Variants of a minibinder against a DUF4843 domain-containing protein from Sphingobacterium

Target sequence: MKKRLLTFIGAGIALVCCLQGCKEDAKLMFDDSEPKVSFDKRFSGTLVDSVNYSFAFQSSDIVTDTVQIPLRIIGLPRPVDRPVAIALTAGSTAREGYHFKLENAFIPADASDGLVDLIFFRRAGLKDSVVTAELKIVANNDFKPGYDDKGVSAVLDRLTWRFTLTDKLEKPSIWDSYWKNLFGDYSNTKILFLTQLLNYSNWNQGGLFPQDSNRMLAQARLGIYEYEKANGPMLDEHGNRVIIP

Starting minibinder, 93 residues: GDKLEVQPLELYYEKDGDDDYLVFTFEVTTTDDDGDKDTDVVTIKVHDGKVYYESDNSDSSIKAEAKVEPGKVSITIEKDGKKQEFLFFLSAL

In silico complex, binder last:
């Protein structure tokens, strides 16, 4: 169900005779003999062009994990699967085939959308480093890159997708913008406690439904209370008391 | 003196229940004489020769018109008396 106000324009006439001298030639914007594809970024005011992934919150048995990158075509569906070419940009420090791989980079038959599997590998060097990548759509026989926004508007660039990858225990990138509203100030002690208590590890991805965030907050409050009843104040790595607001 | 810039963003086929829509999304930016920018995102849906218009601001002064012909859609975007026309060749249309 779309949340946007849909307005039917009864005055939108299919045939237009513009008598006031509009003489500009029509711009050719698209020919379906040359279909295009983009990363599918939702219009909502929320940035959906990246993922910050950490293995540090996963058990030691977890050595790979997969996230999905959505695609959307510019053009019409076709009755065959069509590969999408995605390249790693030169400024990236993540290495394809070592830190990650892509699978299922195609638009399925009769679809306007696709889902690329971005598979991360838990390499030993990630304990001491963060690697980054910028992925971009490139041309192949089936698709050209979609329209280039170049940051002219508030709409995000649809031709690149970015990630960070680490196994280093670090403050989640969205802590202050998202988790702080729920759990207060960051500490390593706090996140490790909450990870184990809540059996939750997706600290860099966010996006909880409200019922889940309310449950987690209630559990966190009870968990810290029970810890402190048994052990005295929980102190973080800086000697400060861990507080759940 | 305002400058009108229109950038296509999306063109795709969408199913909504039993209805099939051809969906066009445009970014529409005006820049006034002081260099201040105003940006809207406009969605135009075409079904059975009818044009449906959707904006993130339903009272916008943006007007959109489409002419559907076999294999071709022409879309005209107008704001504040300035027009731009776009041509889409769609052989399956």
């Amino acid at each position: 169900m779309k949340k946007r106000l849909l307005t039917f324009i009864g005055a939108g006439i299919a045939l237009v005779c513009c008598l006031q001298g509009c003489k500009e030639d029509a711009k050719l914007m698209f020919d379906d003999s040359e279909p295009k594809v983009s990363f599918d970024k939702r219009f909502s005011g929320t940035l959906v062009d990246s993922v910050n992934y950490s293995f540090a919150f996963q058990s030691s048995d977890i050595v790979t994990d997969t996230v999905q990158i959505p695609l959307r075509i510019i053009g019409l569906p076709r009755p065959v699967d069509r590969p999408v070419a995605i390249a790693l940009t030169a400024g990236s420090t993540a290495r394809e085939g070592y830190h990650f791989k892509l699978e299922n980079a195609f638009i399925p038959a009769d679809a306007s959308d696709g889902l690329v599997d971005l598979i991360f590998f838990r390499r030993a060097g990630l304990k001491d480093s963060v690697v980054t990548a910028e992925l971009k759509i490139v041309a192949n026989n089936d698709f050209k890159p979609g329209y280039d926004d170049k940051g002219v508007s508030a709409v995000l660039d649809r031709l690149t997708w970015r990630f960070t990858l680490t196994d280093k225990l670090e403050k989640p990138s969205i802590w202050d913008s998202y988790w702080k509203n729920l759990f207060g100030d960051y500490s390593n002690t706090k996140i490790l406690f909450l990870t184990q208590l809540l059996n939750y590890s997706n600290w860099n991805q966010g996006g909880l439904f409200p019922q889940d965030s309310n449950r987690m907050l209630a559990q966190a409050r009870l968990g810290i209370y029970e810890y402190e009843k048994a052990n005295g104040p929980m102190l973080d790595e800086h000697g400060n008391r861990v507080i759940i607001p | 003196g305002d400058k009108l810039e229109v950038q296509p963003l999306e063109l795709y086929y969408e199913k909504d229940g039993d209805d099939d829509y051809l969906v066009f999304t445009f970014e529409v930016t005006t820049t006034d004489d002081d260099g201040d920018k105003d940006t809207d995102v406009v969605t135009i849906k075409v079904h059975d020769g009818k044009v449906y218009y959707e904006s993130d601001n339903s009272d916008s002064s943006i007007k959109a018109e489409a002419k559907v012909e076999p294999g071709k859609v022409s879309i005209t975007i107008e704001k504040d008396g300035k027009k731009q026309e776009f041509l889409f060749f769609l052989s399956a249309l």

The target is a DUF4843 domain-containing protein from Sphingobacterium, or possibly one domain of it, and the site is made mostly of loops. Strand 7 of the binder runs alongside target residues K27 to D32 and pairs with them through backbone hydrogen bonds. Strand 1 lies against target residues R72 to P77 and also reaches Y147 and R158. The target offers a mixed surface, with nonpolar M29, F30 and L76 close to charged side chains of both signs. All structures and effects on binding described here come from computation, not from experiment.

1. F89K changes a phenylalanine in binder strand 7 that rests against target L28 and D31, while its backbone hydrogen-bonds to F30 and D32. The replacement is expected to help and is carried forward. Lysine keeps all of these contacts, and the binder shifts so that its Y12 meets target S112 and its T39 meets target V152. A likely reason for the gain is that lysine suits both neighbours, offering a hydrocarbon stem to the leucine and a positive charge to the aspartate.

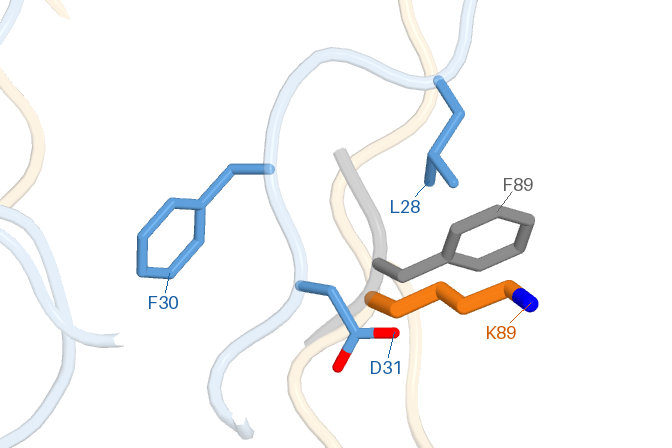
F89K beside target L28, F30 and D31, with the old side chain in gray, the new one in orange and the target residues in blue. These views use one predicted model apiece and draw its polar contacts as dashes; the text goes by what most predictions agree on, which may be fewer bonds.

2. T39V+F86Y alters a strand 3 threonine that touches target V152 and a strand 7 phenylalanine that lies against target K27 and M29. The pair is expected to make little difference and is not kept. Both new side chains retain the old partners, although the binder moves, bringing its K67 to target L15 and taking its L9 away from target D149. The replacements roughly preserve shape, which may explain the tie, but opposing effects could also cancel.

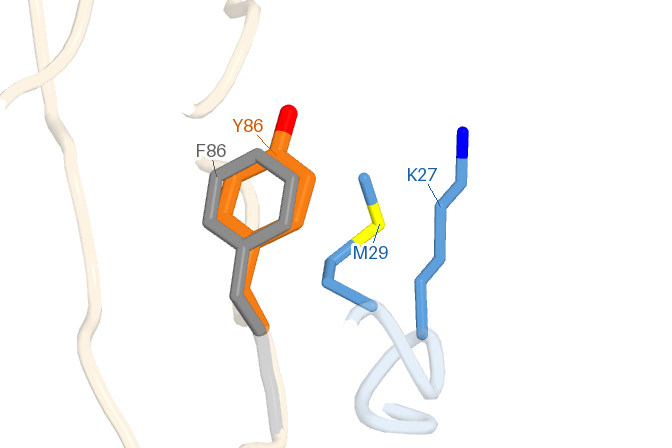
F86Y with target K27 and M29, the old binder superimposed on the new pose.

3. F86V puts a small, branched side chain in place of the same ring beside target K27 and M29. This is expected to help, and the variant becomes the best design so far. Valine still touches M29 but no longer reaches K27, and binder A92 loses a backbone hydrogen bond to target D32. Lost contacts do not explain a gain. Possibly valine's preference for β-strands steadies this edge of the binder in a way that neither aromatic residue does.

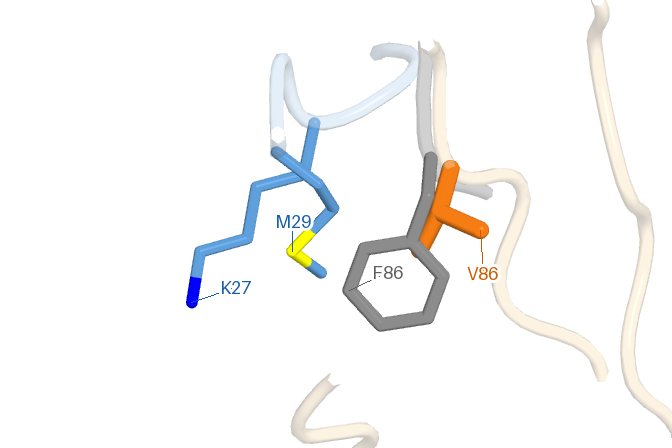
F86V next to target K27 and M29.

4. L9Q replaces a strand 1 leucine that leans on target D149. The change is expected to hurt, so leucine stays. Glutamine forms hydrogen bonds with target D149 and R158, and binder A92 regains its bond to D32, while binder Y12 loses touch with S112. New hydrogen bonds need not be a net gain, since polar groups must give up water to form them, and that cost may outweigh the return here.

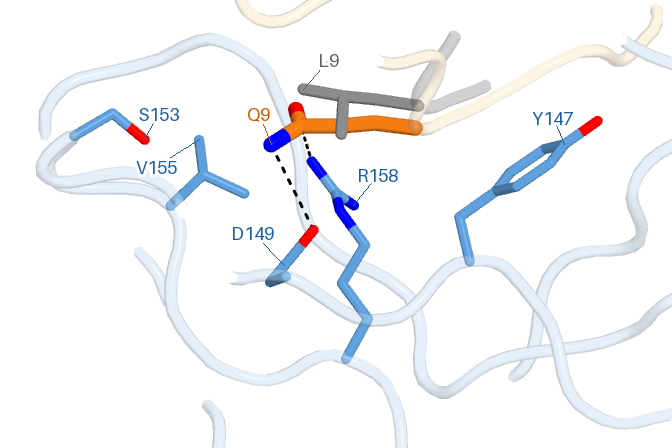
L9Q among target Y147, D149, S153, V155 and R158.

5. Q7F exchanges a strand 1 glutamine, also in contact with target D149, for an aromatic residue. It too is expected to hurt and is dropped. The ring spreads across target Y147, D148, D149 and V152, and the bond from binder A92 to D32 returns. The contact is broader, but covering acidic residues with a nonpolar ring probably deprives them of water without offering a polar partner.

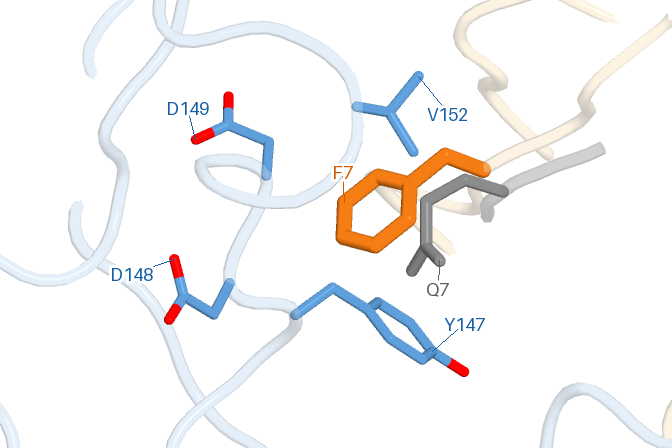
Q7F with target Y147, D148, D149 and V152.

6. L90Y enlarges a leucine in the loop after strand 7, where it nestles against target F30 and L76. This variant is expected to hurt badly, and leucine is retained. Tyrosine keeps L76 but trades F30 for D32, and the binder changes position. Leucine appears to fit between the nonpolar residues of two target segments, a place that the longer, hydroxyl-tipped ring may be unable to occupy.

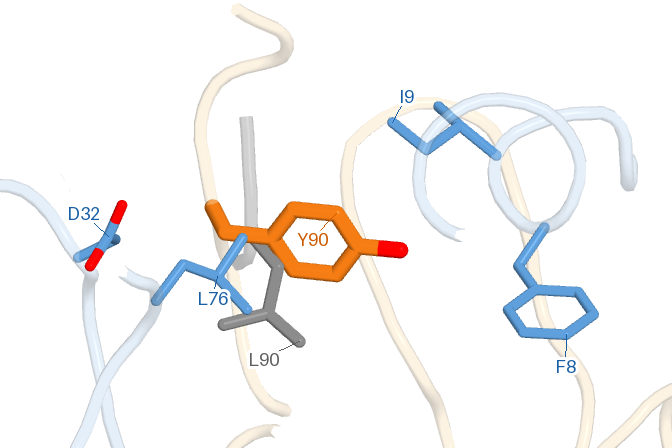
L90Y with target F8, I9, D32 and L76, the old binder superimposed on the new pose.

7. Y12Q+K89E changes both of the main contact strands. Binder Y12 hydrogen-bonds to target R72 and lies against it and S112, while binder K89 touches target L28 and D31. Together the replacements are expected to hurt severely, and neither is kept. Q12 touches only S112, and E89 keeps L28 and its backbone bonds but sets a negative charge near D31. As the binder shifts, its E10 switches salt-bridge partner from R158 to R72, and its L11 loses the backbone bond to target G75. Charge repulsion and the loss of the ring are both plausible causes, and their shares cannot be separated.

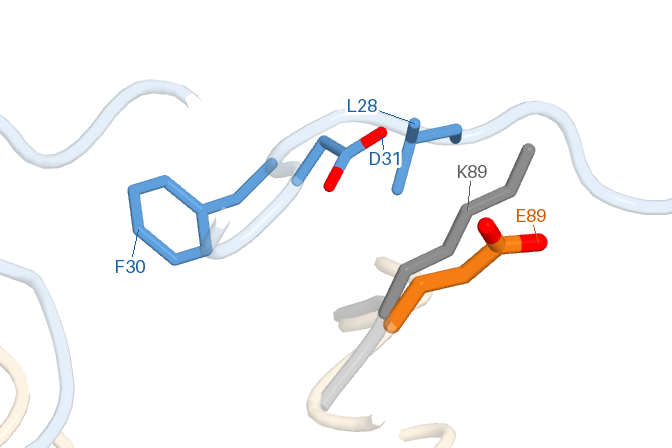
K89E with target L28, F30 and D31, the old binder overlaid on the new pose.

8. A92N adds an amide at a binder loop position that only grazes target D32 and L76. No appreciable change is expected, and alanine stays. Asparagine is just as loosely associated with those residues, which suggests that this side chain contributes little to recognition.

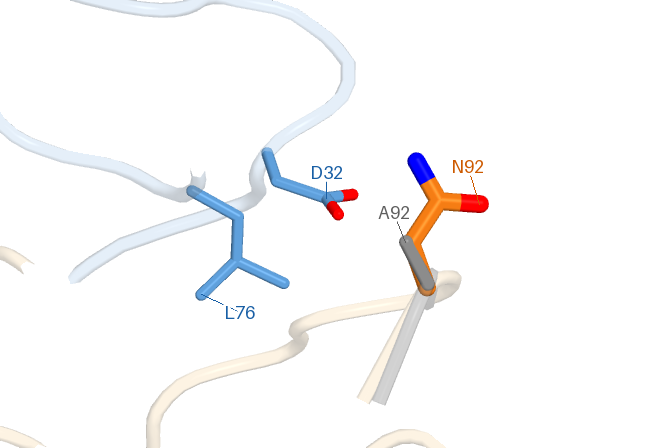
A92N near target D32 and L76.

9. Y12H changes only the strand 1 tyrosine that contacts target R72 and S112 and hydrogen-bonds to the arginine. The smaller ring is expected to hurt and is not adopted. Histidine touches both residues but lacks the hydrogen bond, and a new salt bridge from binder E10 to R72 does not make up the difference. Tyrosine's reach and broad aromatic face seem to suit the arginine, a reading that also fits the earlier variant containing Y12Q.

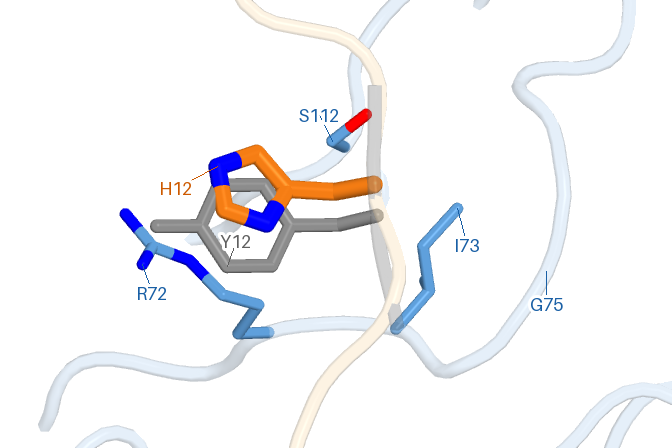
Y12H beside target R72, I73, G75 and S112.

10. E27D shortens a strand 2 glutamate that touches and hydrogen-bonds to target S153, close to the like charge of D149. The replacement is expected to hurt, and glutamate remains. Aspartate bonds to the backbone of target G151 instead, the binder shifts, and its A92 again bonds to D32. In this setting the shorter acid may lose a useful contact with S153 without escaping the repulsion from D149.

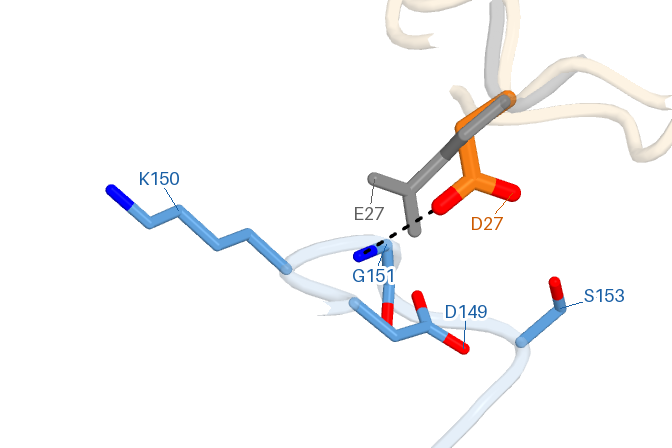
E27D with target D149, K150, G151 and S153, the old binder overlaid on the new pose.

11. Y13K+D16R brings two basic residues into strand 1. Binder Y13 rests on target L76 and P77 and bonds through its backbone to S112, whereas D16 has no lasting contact with the target. The combination is expected to help, and both replacements join F89K and F86V in the best design so far. K13 preserves the tyrosine's contacts, R16 finds no steady partner, and binder L11 loses contact with target I74. These contacts do not account for the gain. Reducing the binder's considerable negative charge may contribute, but neither replacement can be credited alone.

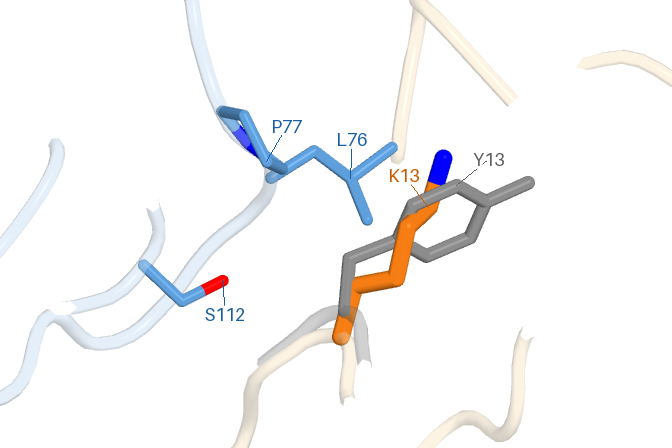
Y13K with target L76, P77 and S112.

12. K83Y replaces a strand 7 lysine that just brushes target E24. The expected effect is negligible, and the variant is set aside. Tyrosine makes no persistent contact with the target, so the lysine's approach to the glutamate was probably worth little.

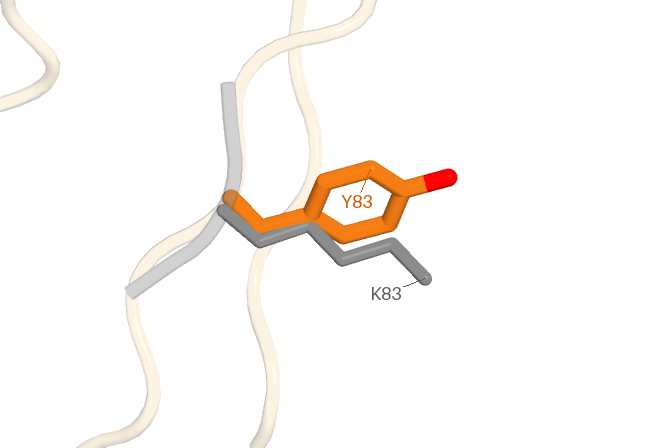
K83Y, with no target residue near enough to be shown.

13. T39M lengthens the strand 3 threonine that sits against target V152. Binding is expected to stay about the same, and threonine is kept. Methionine touches the neighbouring S153 instead, apparently exchanging one modest contact for another. Along with the variant containing T39V, this suggests a tolerant position.

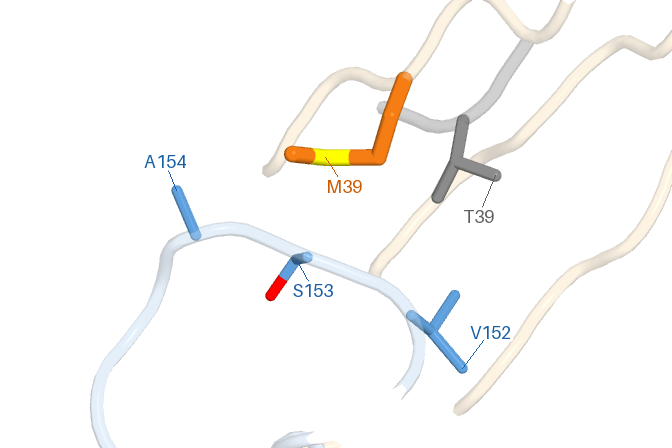
T39M alongside target V152, S153 and A154.

14. E27D is now made in the design carrying Y13K+D16R, where the glutamate only skims target K150 and V152. Here it is expected neither to help nor to hurt, and it is not carried forward. Aspartate contacts target V152 and S153 and hydrogen-bonds to the serine. The contrast with variant 10 may arise because the glutamate no longer has a bond to S153 to lose: the cost of a replacement depends on what the old residue is doing in that particular design.

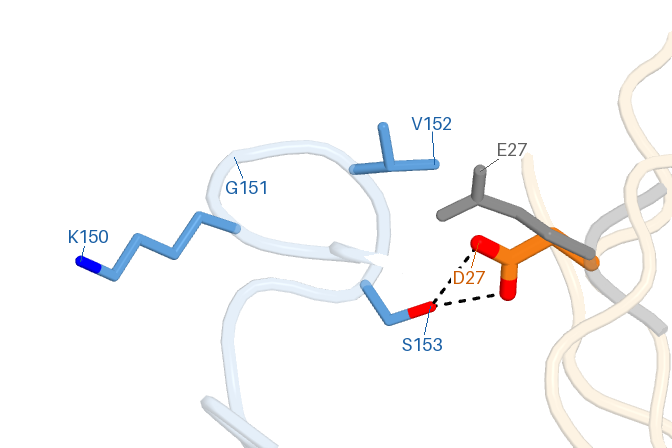
E27D near target K150, G151, V152 and S153.

15. K83E reverses the charge of the binder lysine at the fringe of target E24. The result is expected to be much like the best design so far, which stands. Glutamate has no stable target contact, though binder Q84 now touches target K27. With both tyrosine and an acid tolerated, charge at position 83 seems unimportant.

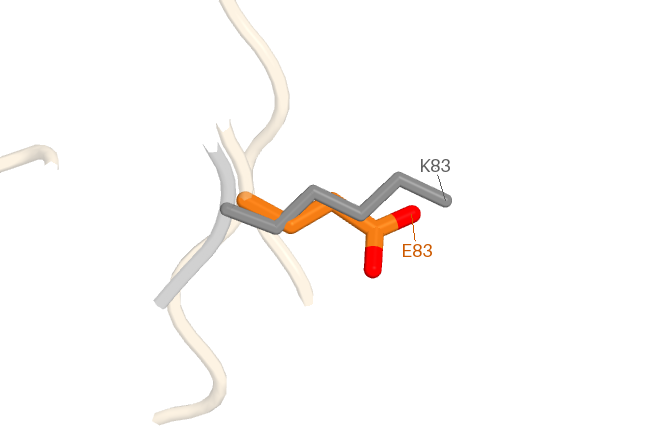
K83E, with no target residue within drawing distance.

16. L22I+E85R alters a strand 2 leucine in marginal contact with target L76 and a strand 7 glutamate that forms a salt bridge with target K23, touches A26 and shares a backbone bond with K27. Little net change is expected, and neither replacement is retained. I22 has no regular target contact, while R85 loses the salt bridge but keeps A26 and the backbone bond. Unless the two effects offset each other, backbone pairing probably matters more than charge at position 85.

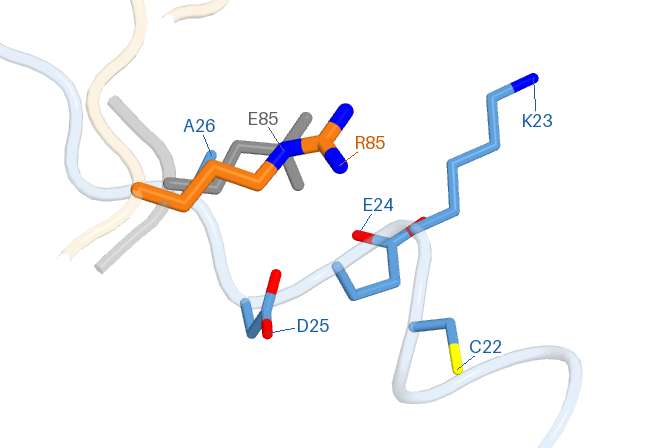
E85R beside the target stretch from C22 to A26, including K23.

17. D40F puts an aromatic ring in place of a strand 3 aspartate that has no steady partner on the target. It is expected to hurt, and aspartate stays. Phenylalanine finds no partner either, although binder V41 gains a contact with target F43. The contacts leave the loss unexplained; an exposed nonpolar ring may simply be unfavorable for the binder itself.

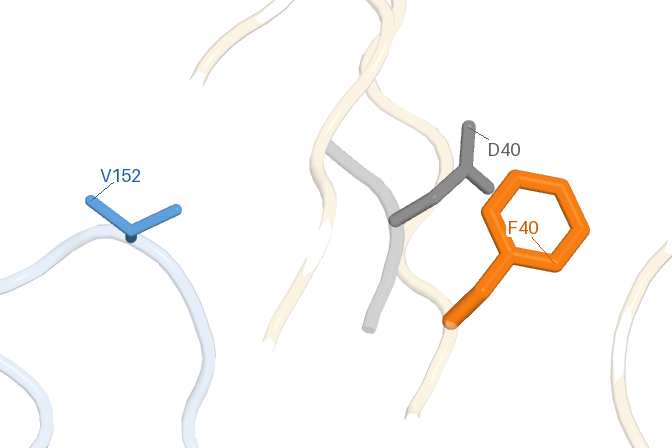
D40F with target V152.

18. L93A trims the binder's C-terminal leucine, which lies against target L76. The variant is expected to behave about the same and is not adopted. Alanine makes only glancing contact with target P77 and R78, and binder S91 loses its hydrogen bonds to target D32. That these losses cost so little suggests that the tip of the chain is a minor part of the interface.

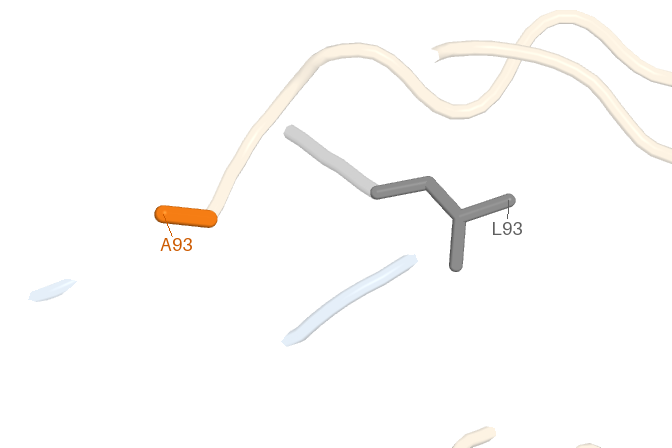
L93A, with the old binder superimposed on the new pose and no target residue close enough to appear.

The best design overall is Y13K+D16R+F86V+F89K. It is predicted to be a far better binder than the starting design, and its interface is modelled with confidence.

Final sequence: GDKLEVQPLELYKEKRGDDDYLVFTFEVTTTDDDGDKDTDVVTIKVHDGKVYYESDNSDSSIKAEAKVEPGKVSITIEKDGKKQEVLFKLSAL

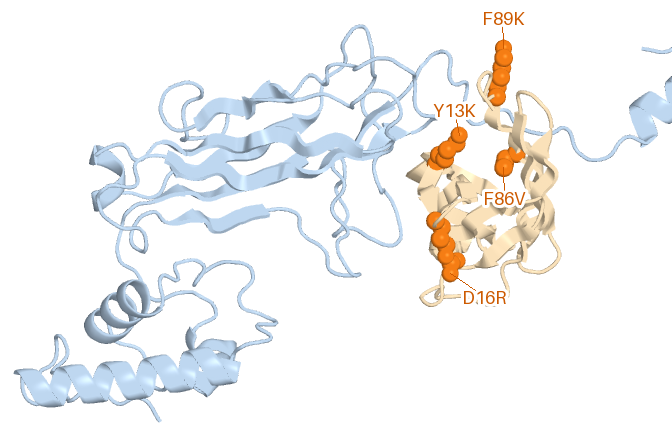
The whole final complex, with the target in pale blue, the binder in pale orange and the side chains that differ from the start as orange spheres.

The predictions favor a binder that holds this target with two strands. In strand 7, positions 85, 87 and 89 pair with the target backbone between K27 and D32, and F88 covers target M29 and F30. Valine is preferred to an aromatic ring at 86. Lysine is preferred at 89, where it forms a salt bridge with target D31 in the final model. Just beyond the strand, position 90 does much better with a leucine spanning target F30 and L76 than with tyrosine.

In strand 1, the favored arrangement has L11 bonded to the backbone of target G75, E10 paired with target R42 and R158, leucine at 9, glutamine at 7, and tyrosine at 12 against target R72. Basic residues at 13 and 16 are favored as a pair. Binder positions 39, 83, 92 and 93 tolerate the replacements tried, while shortening E27 is at best neutral.

The predictions argue against phenylalanine at binder positions 7 and 40, glutamine at 9, a smaller residue at 12, tyrosine at 90 and, less certainly, an acid at 89. They give no reward for extra contacts as such, and appear to favor side chains that match their neighbours in shape and charge while leaving the backbone pairing intact.